The starting design was a 65-residue helical minibinder directed at a bacterial 5-formyltetrahydrofolate cyclo-ligase.

Target sequence: MDKSDIRRKIKALRTMLSEEEKNSAAEEVFEQLEKTAAFLLADKILMYHSLPDELQTIAFLRKWGERKKFFLPRVNGVNLDILPYDQTRLELGSFQIEEPTGDDLTDPAEIELIIVPAVAFDRNGNRLGRGKGFYDRLLQTTRATKIGVGYDFQLIEEIPAEPHDVPMDMVITQRHYIRISK

Starting design: MSVFEKMRQATTLEERKAAVREFMRQNLNLSVEDHLEEFRKQGVATPEMIEALEEAVEDLANGIQ

Here is the predicted structure of the unmutated complex.
Amino acid sequence: MDKSDIRRKIKALRTMLSEEEKNSAAEEVFEQLEKTAAFLLADKILMYHSLPDELQTIAFLRKWGERKKFFLPRVNGVNLDILPYDQTRLELGSFQIEEPTGDDLTDPAEIELIIVPAVAFDRNGNRLGRGKGFYDRLLQTTRATKIGVGYDFQLIEEIPAEPHDVPMDMVITQRHYIRISK
Amino acid sequence: MSVFEKMRQATTLEERKAAVREFMRQNLNLSVEDHLEEFRKQGVATPEMIEALEEAVEDLANGIQ
Repeated sequence: MDKSDIRRKIKALRTMLSEEEKNSAAEEVFEQLEKTAAFLLADKILMYHSLPDELQTIAFLRKWGERKKFFLPRVNGVNLDILPYDQTRLELGSFQIEEPTGDDLTDPAEIELIIVPAVAFDRNGNRLGRGKGFYDRLLQTTRATKIGVGYDFQLIEEIPAEPHDVPMDMVITQRHYIRISK
Repeated sequence: MSVFEKMRQATTLEERKAAVREFMRQNLNLSVEDHLEEFRKQGVATPEMIEALEEAVEDLANGIQ
């Protein structure tokens, strides 16, 4: 199955989720994530502000917002800038993503943990994005621990990987906790 | 000295918690349940070490070092 076929299949599955299923999945995934050494030890964490069809992050951002230093990405050309998460300083970007406002950019080297969204993951830690390369470029610039998060159906058998792709260190779904071997 | 030998030699709660945090830094991809399993495999899963693990986790969740 090529990348286009995978994206199409996953999109169809995501449209079938109820709000209750989305909320339950987010609770299950983030309960597992909260118990990882990577999360417990990290201070500066790059999160994403979830789209309606992604694993939902807003409740998690609010739950931990006073105890962790969260950051969000903002599109800048072909790259992602990193800025502090502040619920009062968000605006809708060109890809319908809530993005942080301001000029207080964060050096990717300061980030200790990145929570990574995707269309799909496999058990080798490969990730399939939406095709724009934003996370592919960002992940090459940091040594942060990389945890992919998603729904169970986003964990598939095999993703065609390129030599330059950066694998996840872990993948977490509702019922799967995958540690990636080097 | 290995972190597991530090756990065996620890005599205070704070020494045990420090060893737990050291183990966590060496094993970022492990969950708390994985930590318990490793402690069992290494013969250090005493009630005192389990208490230290639980307290270290709570400390970190509350932003304490």

The binder lay against a helical patch of the target formed by Ala37, Leu40 and Leu41. Met24 and Arg25 reached this patch from the binder's second helix, Val57 and Leu60 from its fourth. Nearby, binder Ala61 touched target Trp64 and hydrogen-bonded through its backbone to Arg67.

Binder Leu28, Leu30 and Val32, running through a loop into the third helix, formed backbone-to-backbone hydrogen bonds with target Ala38, Ala37 and Lys35, respectively. The same loop met target Met170, Tyr177 and Arg179.

All structures here, and every gain, loss or tie in binding, were computed rather than measured. Each variant was compared with its parent, the best design up to that point.

## Variant 1: N29H+L30F

N29H+L30F was predicted to bind about as well as the starting design, which remained the parent. Like the asparagine, His29 lay against target Met170 and Arg179 and made a backbone hydrogen bond to Tyr177. Phe30 kept the bond to Ala37 and the contact with Arg179, which binder Asp34 now also touched. The loop apparently had room for both rings but gained little from them.

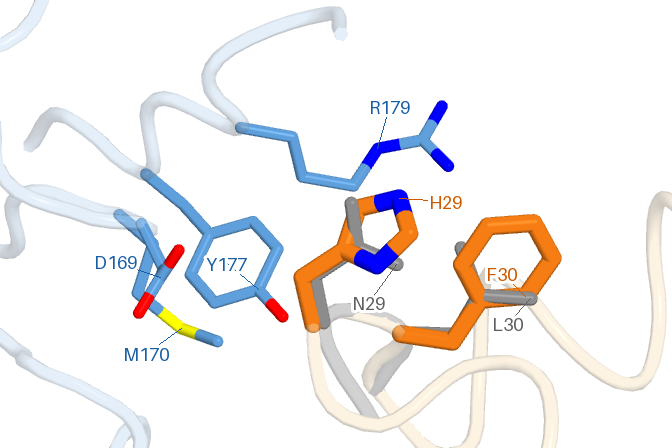
L30F and N29H near target Asp169, Met170, Tyr177 and Arg179, with old side chains in gray, new ones in orange and target residues in blue. Throughout, dashed lines are the polar contacts of just the one model drawn; a bond that most other predictions lack is treated as absent in the text.

## Variant 2: L28H

L28H was predicted to bind worse and was discarded. The histidine preserved the loop's packing and backbone bond with target Ala38 and added a hydrogen bond to Thr145, while binder Asn29 lost contact with Met170. The new bond may not have repaid the cost of putting a polar ring where leucine had sat.

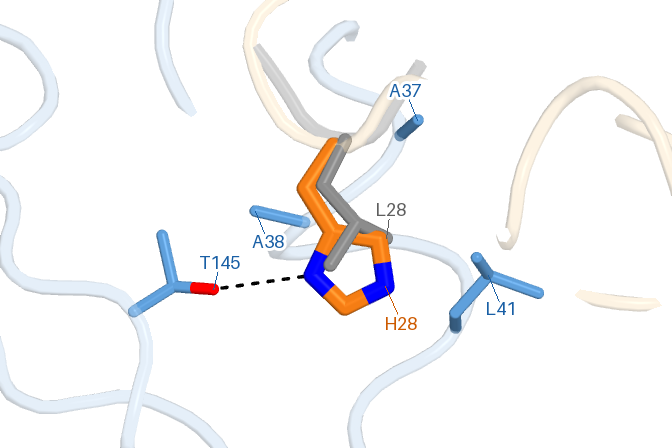
L28H with target Ala37, Ala38, Leu41 and Thr145.

## Variant 3: M24F+L60R

Predicted binding was far worse for M24F+L60R, and the parent was kept. Both original side chains had rested on target Leu40 and Leu41, with Met24 also covering Ala37. The variant could not be placed reliably on the target. A rigid ring and a charged group could each disrupt this nonpolar patch, but their effects could not be separated.

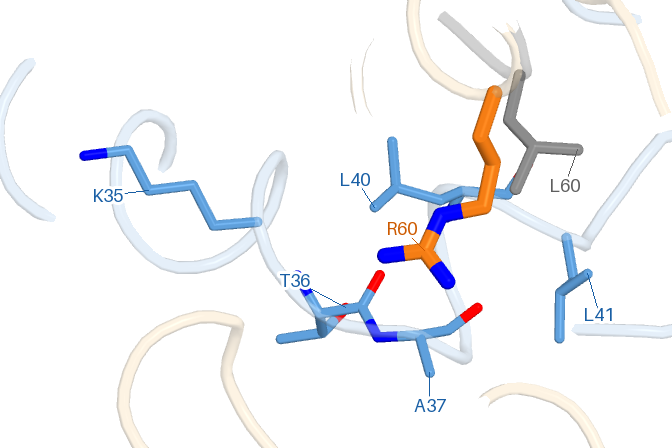
L60R, with the variant laid onto the parent's pose, beside target Lys35, Thr36, Ala37, Leu40 and Leu41.

## Variant 4: N27M+N62L

N27M+N62L was also set aside, being predicted to bind worse. Binder position 27 only grazed target Ala37 before and after, and Leu62 lost the asparagine's faint contact with Arg67. The new nonpolar side chains thus found little to cover. Binder Asn29 again parted from Met170, though these small shifts did not clearly explain the result.

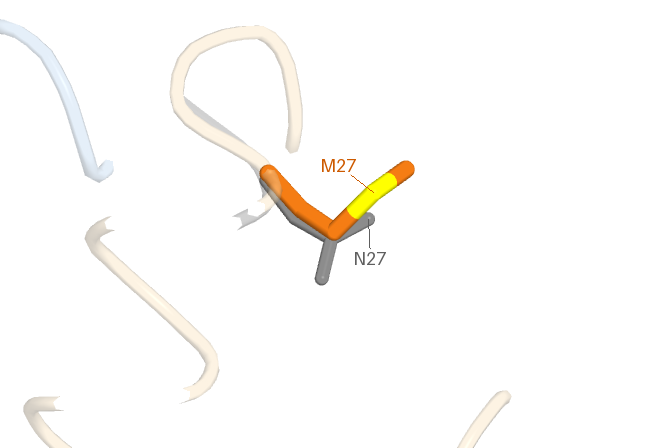
N27M, with no target residue close enough to be drawn.

## Variant 5: S31N

S31N was predicted to bind better and became the parent. Ser31, in the binder's loop, had touched only target Tyr177. The asparagine kept that contact, reached Lys35 as well, and brought a backbone hydrogen bond to Tyr177. A slightly longer polar side chain probably bridged these two parts of the target more effectively.

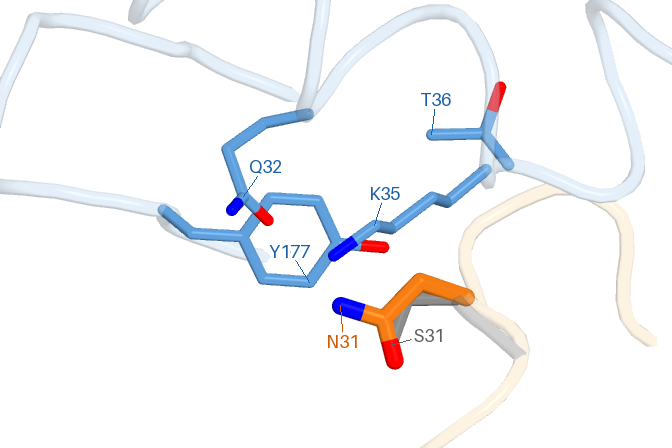
S31N with target Gln32, Lys35, Thr36 and Tyr177.

## Variant 6: N29L

With N29L the design was predicted to bind better again, and the mutation was carried forward. In the parent, Asn29 had touched target Arg179 and made a backbone bond to Tyr177. Leucine retained both interactions and also packed against Asp169 and Met170. The gain plausibly came from a fuller fit against the methionine and the carbon portions of its charged neighbors.

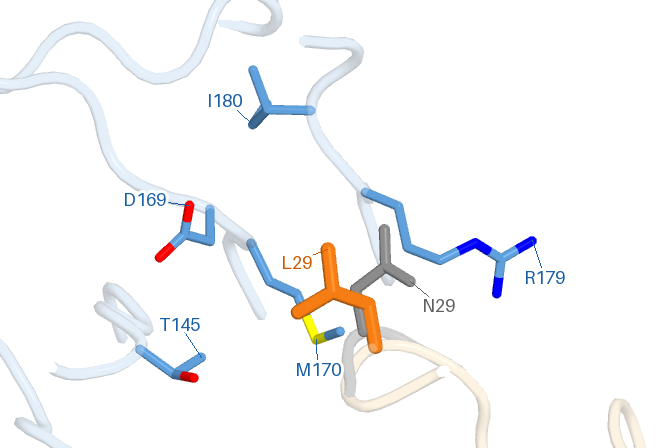
N29L with target Thr145, Asp169, Met170, Arg179 and Ile180.

## Variant 7: L30P

L30P was predicted to bind far worse and was not kept. Proline still touched target Arg179, but the backbone hydrogen bond to Ala37 disappeared. Proline has no amide hydrogen to donate and restricts the shape of a loop. Since phenylalanine had been tolerated here in variant 1, the backbone probably mattered more than the identity of the side chain.

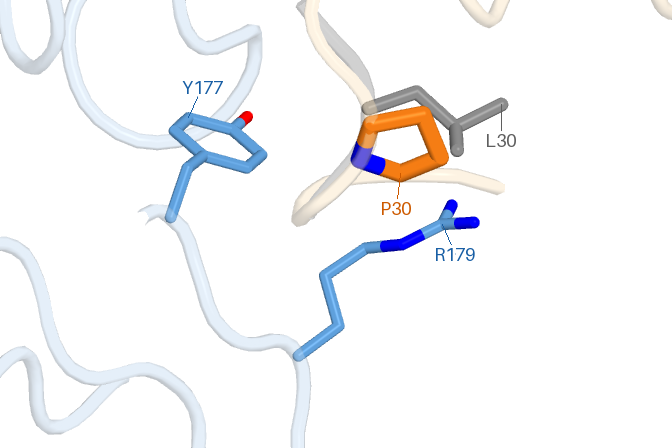
L30P with target Tyr177 and Arg179.

## Variant 8: M24Y

M24Y left the parent in place, as it too was predicted to bind far worse. The tyrosine touched target Ala37 and Leu41 but, unlike methionine, missed Leu40. Binder Ala61 lost its backbone bond to Arg67, while Gln65 gained a bond to the backbone of Leu41. Together with variant 3, this suggested that a stiff aromatic ring could not follow the surface as flexible methionine did.

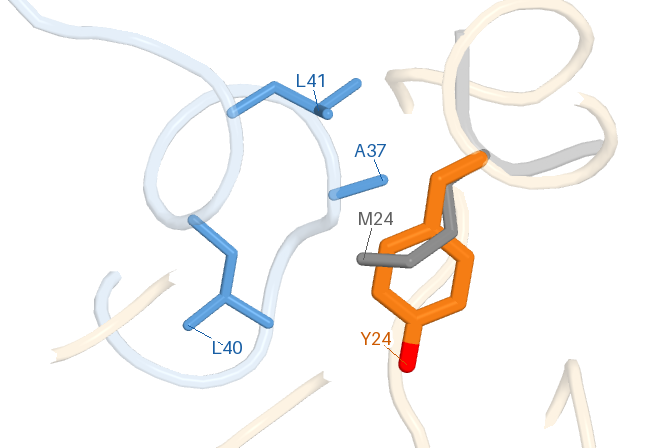
M24Y with target Ala37, Leu40 and Leu41.

## Variant 9: L29Y+N62Q

The pair L29Y+N62Q was predicted to bind worse and was dropped. Tyr29 kept the leucine's contacts and extended to target Thr145, while position 62 stayed at the fringe of Arg67. Binder Leu28 gained a backbone bond to Ala37, but Leu30 left Arg179 and Asn31 lost its hold on Tyr177. The larger ring may have displaced the loop, although a contribution from N62Q could not be excluded.

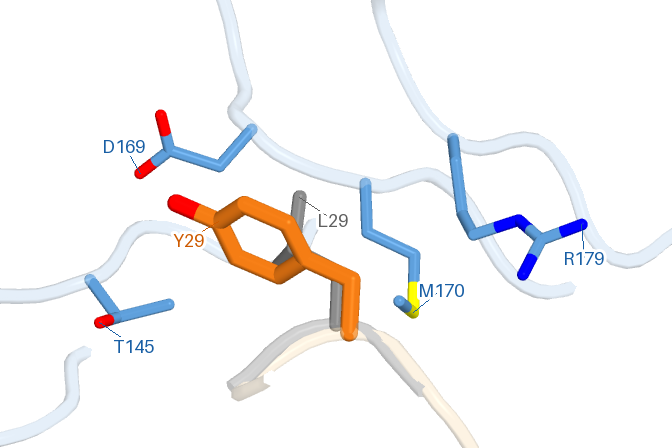
L29Y with target Thr145, Asp169, Met170 and Arg179.

## Variant 10: N31K+L60I

N31K+L60I was predicted to bind worse than the parent, which was retained. Lys31 still touched target Lys35 and Tyr177 but lacked the backbone bond to Tyr177, and Ile60 stayed on Leu40 and Leu41. Elsewhere, binder Asp34 lost the salt bridge to Arg179 that it made in the parent, Val57 left Leu40, and Ala61 left Trp64. Either a positive charge beside Lys35 or a beta-branched residue in the fourth helix could have loosened the fit.

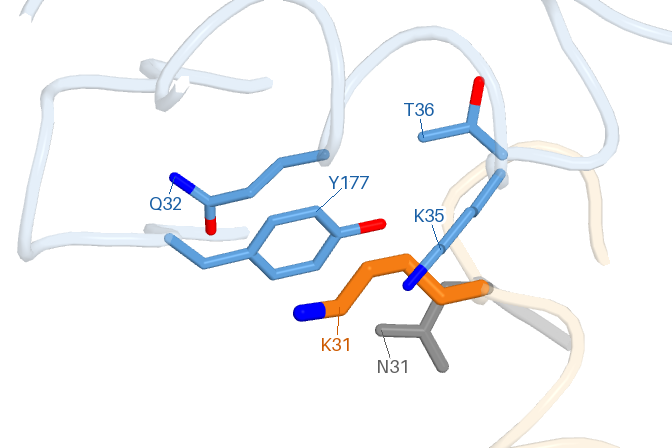
N31K with target Gln32, Lys35, Thr36 and Tyr177.

## Variant 11: L28M+D34K

L28M+D34K was predicted to bind far worse and went no further. No dependable model of the complex emerged. In the parent, Leu28 had packed and hydrogen-bonded against target Ala38, and Asp34 had paired with Arg179. Reversing that charge was the likelier cause, since lysine would repel the arginine, but the methionine was not tested alone.

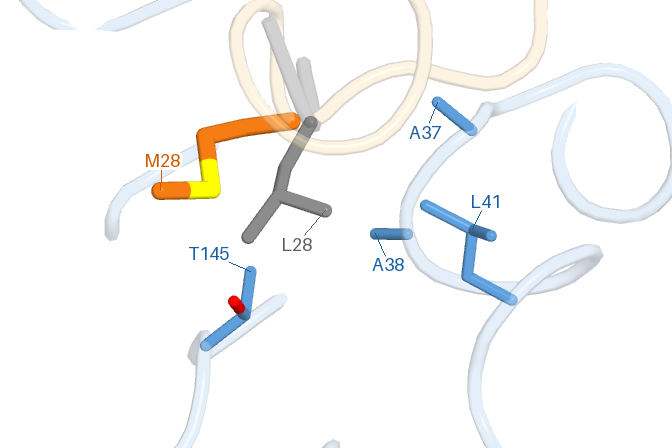
L28M, with the variant laid onto the parent's pose, beside target Ala37, Ala38, Leu41 and Thr145.

## Variant 12: D34E+F39M

D34E+F39M was predicted to bind better and took over as the parent. Glu34 preserved the salt bridge to target Arg179, and position 39, also in the third helix, had no lasting target contact with either side chain. Binder Leu28 gained a backbone bond to Ala37, while Leu29 and Asn31 gave up their interactions with Tyr177, which therefore seemed dispensable. The glutamate's extra reach or a change in the binder's own packing might have produced the gain.

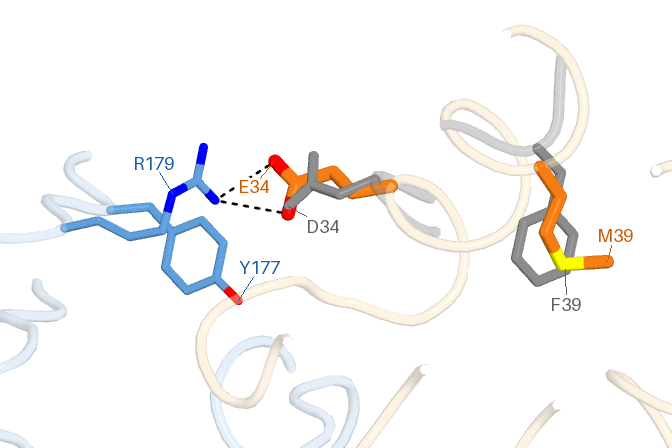
D34E and F39M with target Tyr177 and Arg179.

## Variant 13: E34R+Q65I

For E34R+Q65I the prediction was far worse binding, so the parent stood. Arg34 replaced the salt bridge with a positive charge close to target Arg179. The binder's terminal residue merely brushed Leu41, whether glutamine or isoleucine. Both variants with a basic residue at position 34 had now fared very poorly, which pointed to charge repulsion, although each carried a second mutation.

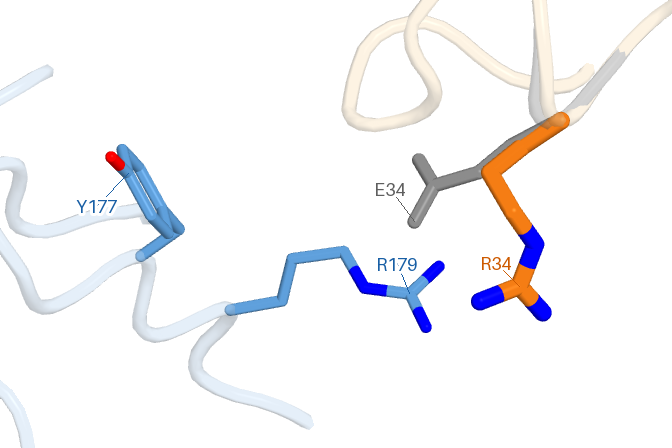
E34R with target Tyr177 and Arg179.

## Variant 14: V32L

V32L was predicted to bind worse and was not adopted. The backbone hydrogen bond to target Lys35 persisted, and no contact was gained or lost, so the contacts offered no explanation. The smaller valine may simply have fitted the start of the third helix better.

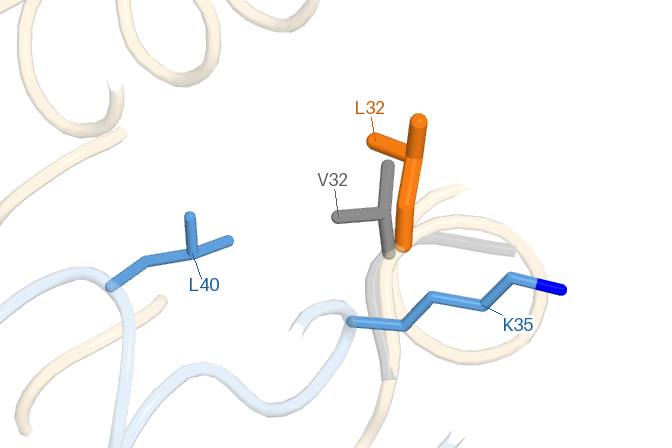
V32L with target Lys35 and Leu40.

## Variant 15: R21V+L29E

R21V+L29E was predicted to bind about the same as the parent and did not replace it. Position 21 remained marginal to target Leu41. Glu29 kept the contact with Arg179, traded Asp169 for Met170, and restored the backbone bond to Tyr177.

Binder Asn31 shifted from target Lys35 toward Gln32 and Tyr177, Val32 packed against Lys35, and Leu28 lost its bond to Ala37. These exchanges may have balanced out, and they suggested that position 29 did not have to be nonpolar.

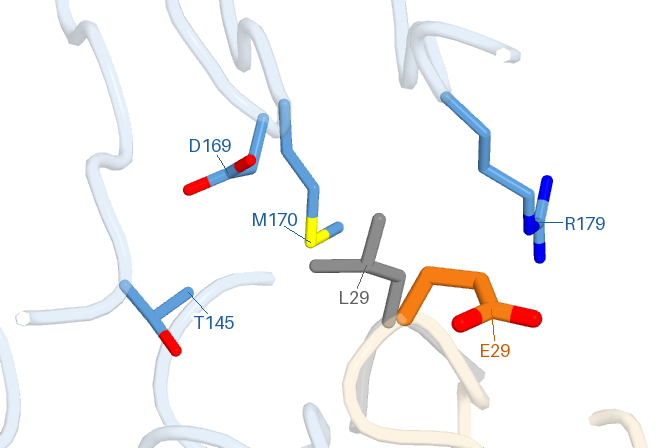
L29E with target Thr145, Asp169, Met170 and Arg179.

## Variant 16: H35I+A61K

H35I+A61K was predicted to bind better, and both mutations were kept. Ala61 had touched only target Trp64, whereas Lys61 also reached Leu40. Ile35 lost the histidine's slight contact with Ala37, and binder Leu28 gave up its backbone bond to that residue. The lysine's long carbon chain may have extended the nonpolar interface, but isoleucine could also have helped from within the third helix.

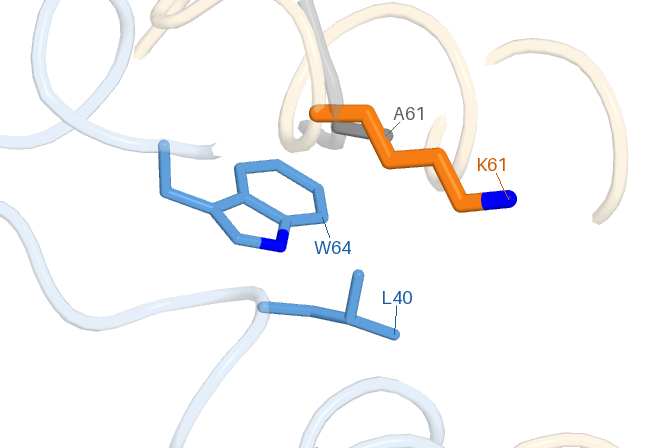
A61K with target Leu40 and Trp64.

## The final design

Variant 16 was the best design overall. It carried N29L+S31N+D34E+H35I+F39M+A61K and was predicted to bind far better than the starting design, with a confidently modelled interface.

Final design: MSVFEKMRQATTLEERKAAVREFMRQNLLLNVEEILEEMRKQGVATPEMIEALEEAVEDLKNGIQ

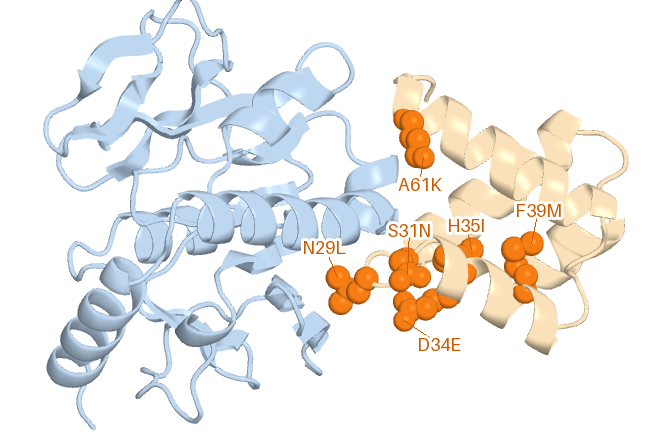
The whole final complex, with the target in pale blue, the binder in pale orange and the side chains that differ from the start as orange spheres.

## What this target wants from a binder

The predictions favored aliphatic side chains over the target's Ala37, Leu40 and Leu41 patch, supplied by binder Met24, Val57 and Leu60, with Arg25 alongside. Lys61 was accommodated at the edge, against Leu40 and Trp64. Variants with an aromatic ring at position 24 or a replacement for Leu60 fared worse.

They also favored an intact set of backbone hydrogen bonds from binder positions 28, 30 and 32 to target Ala38, Ala37 and Lys35. Leucine was preferred at 28 and valine at 32, and proline was the residue to avoid at 30. Asparagine suited position 31, beside Lys35. Position 29 was more permissive: leucine improved on asparagine, and glutamate was tolerated, though the variant with tyrosine lost ground.

Finally, the predictions favored an acidic side chain at binder position 34 to pair with target Arg179, and disfavored the variants with lysine or arginine there. Added hydrogen bonds did not by themselves ensure better predicted binding, and neither did nonpolar residues at the rim with little to pack against.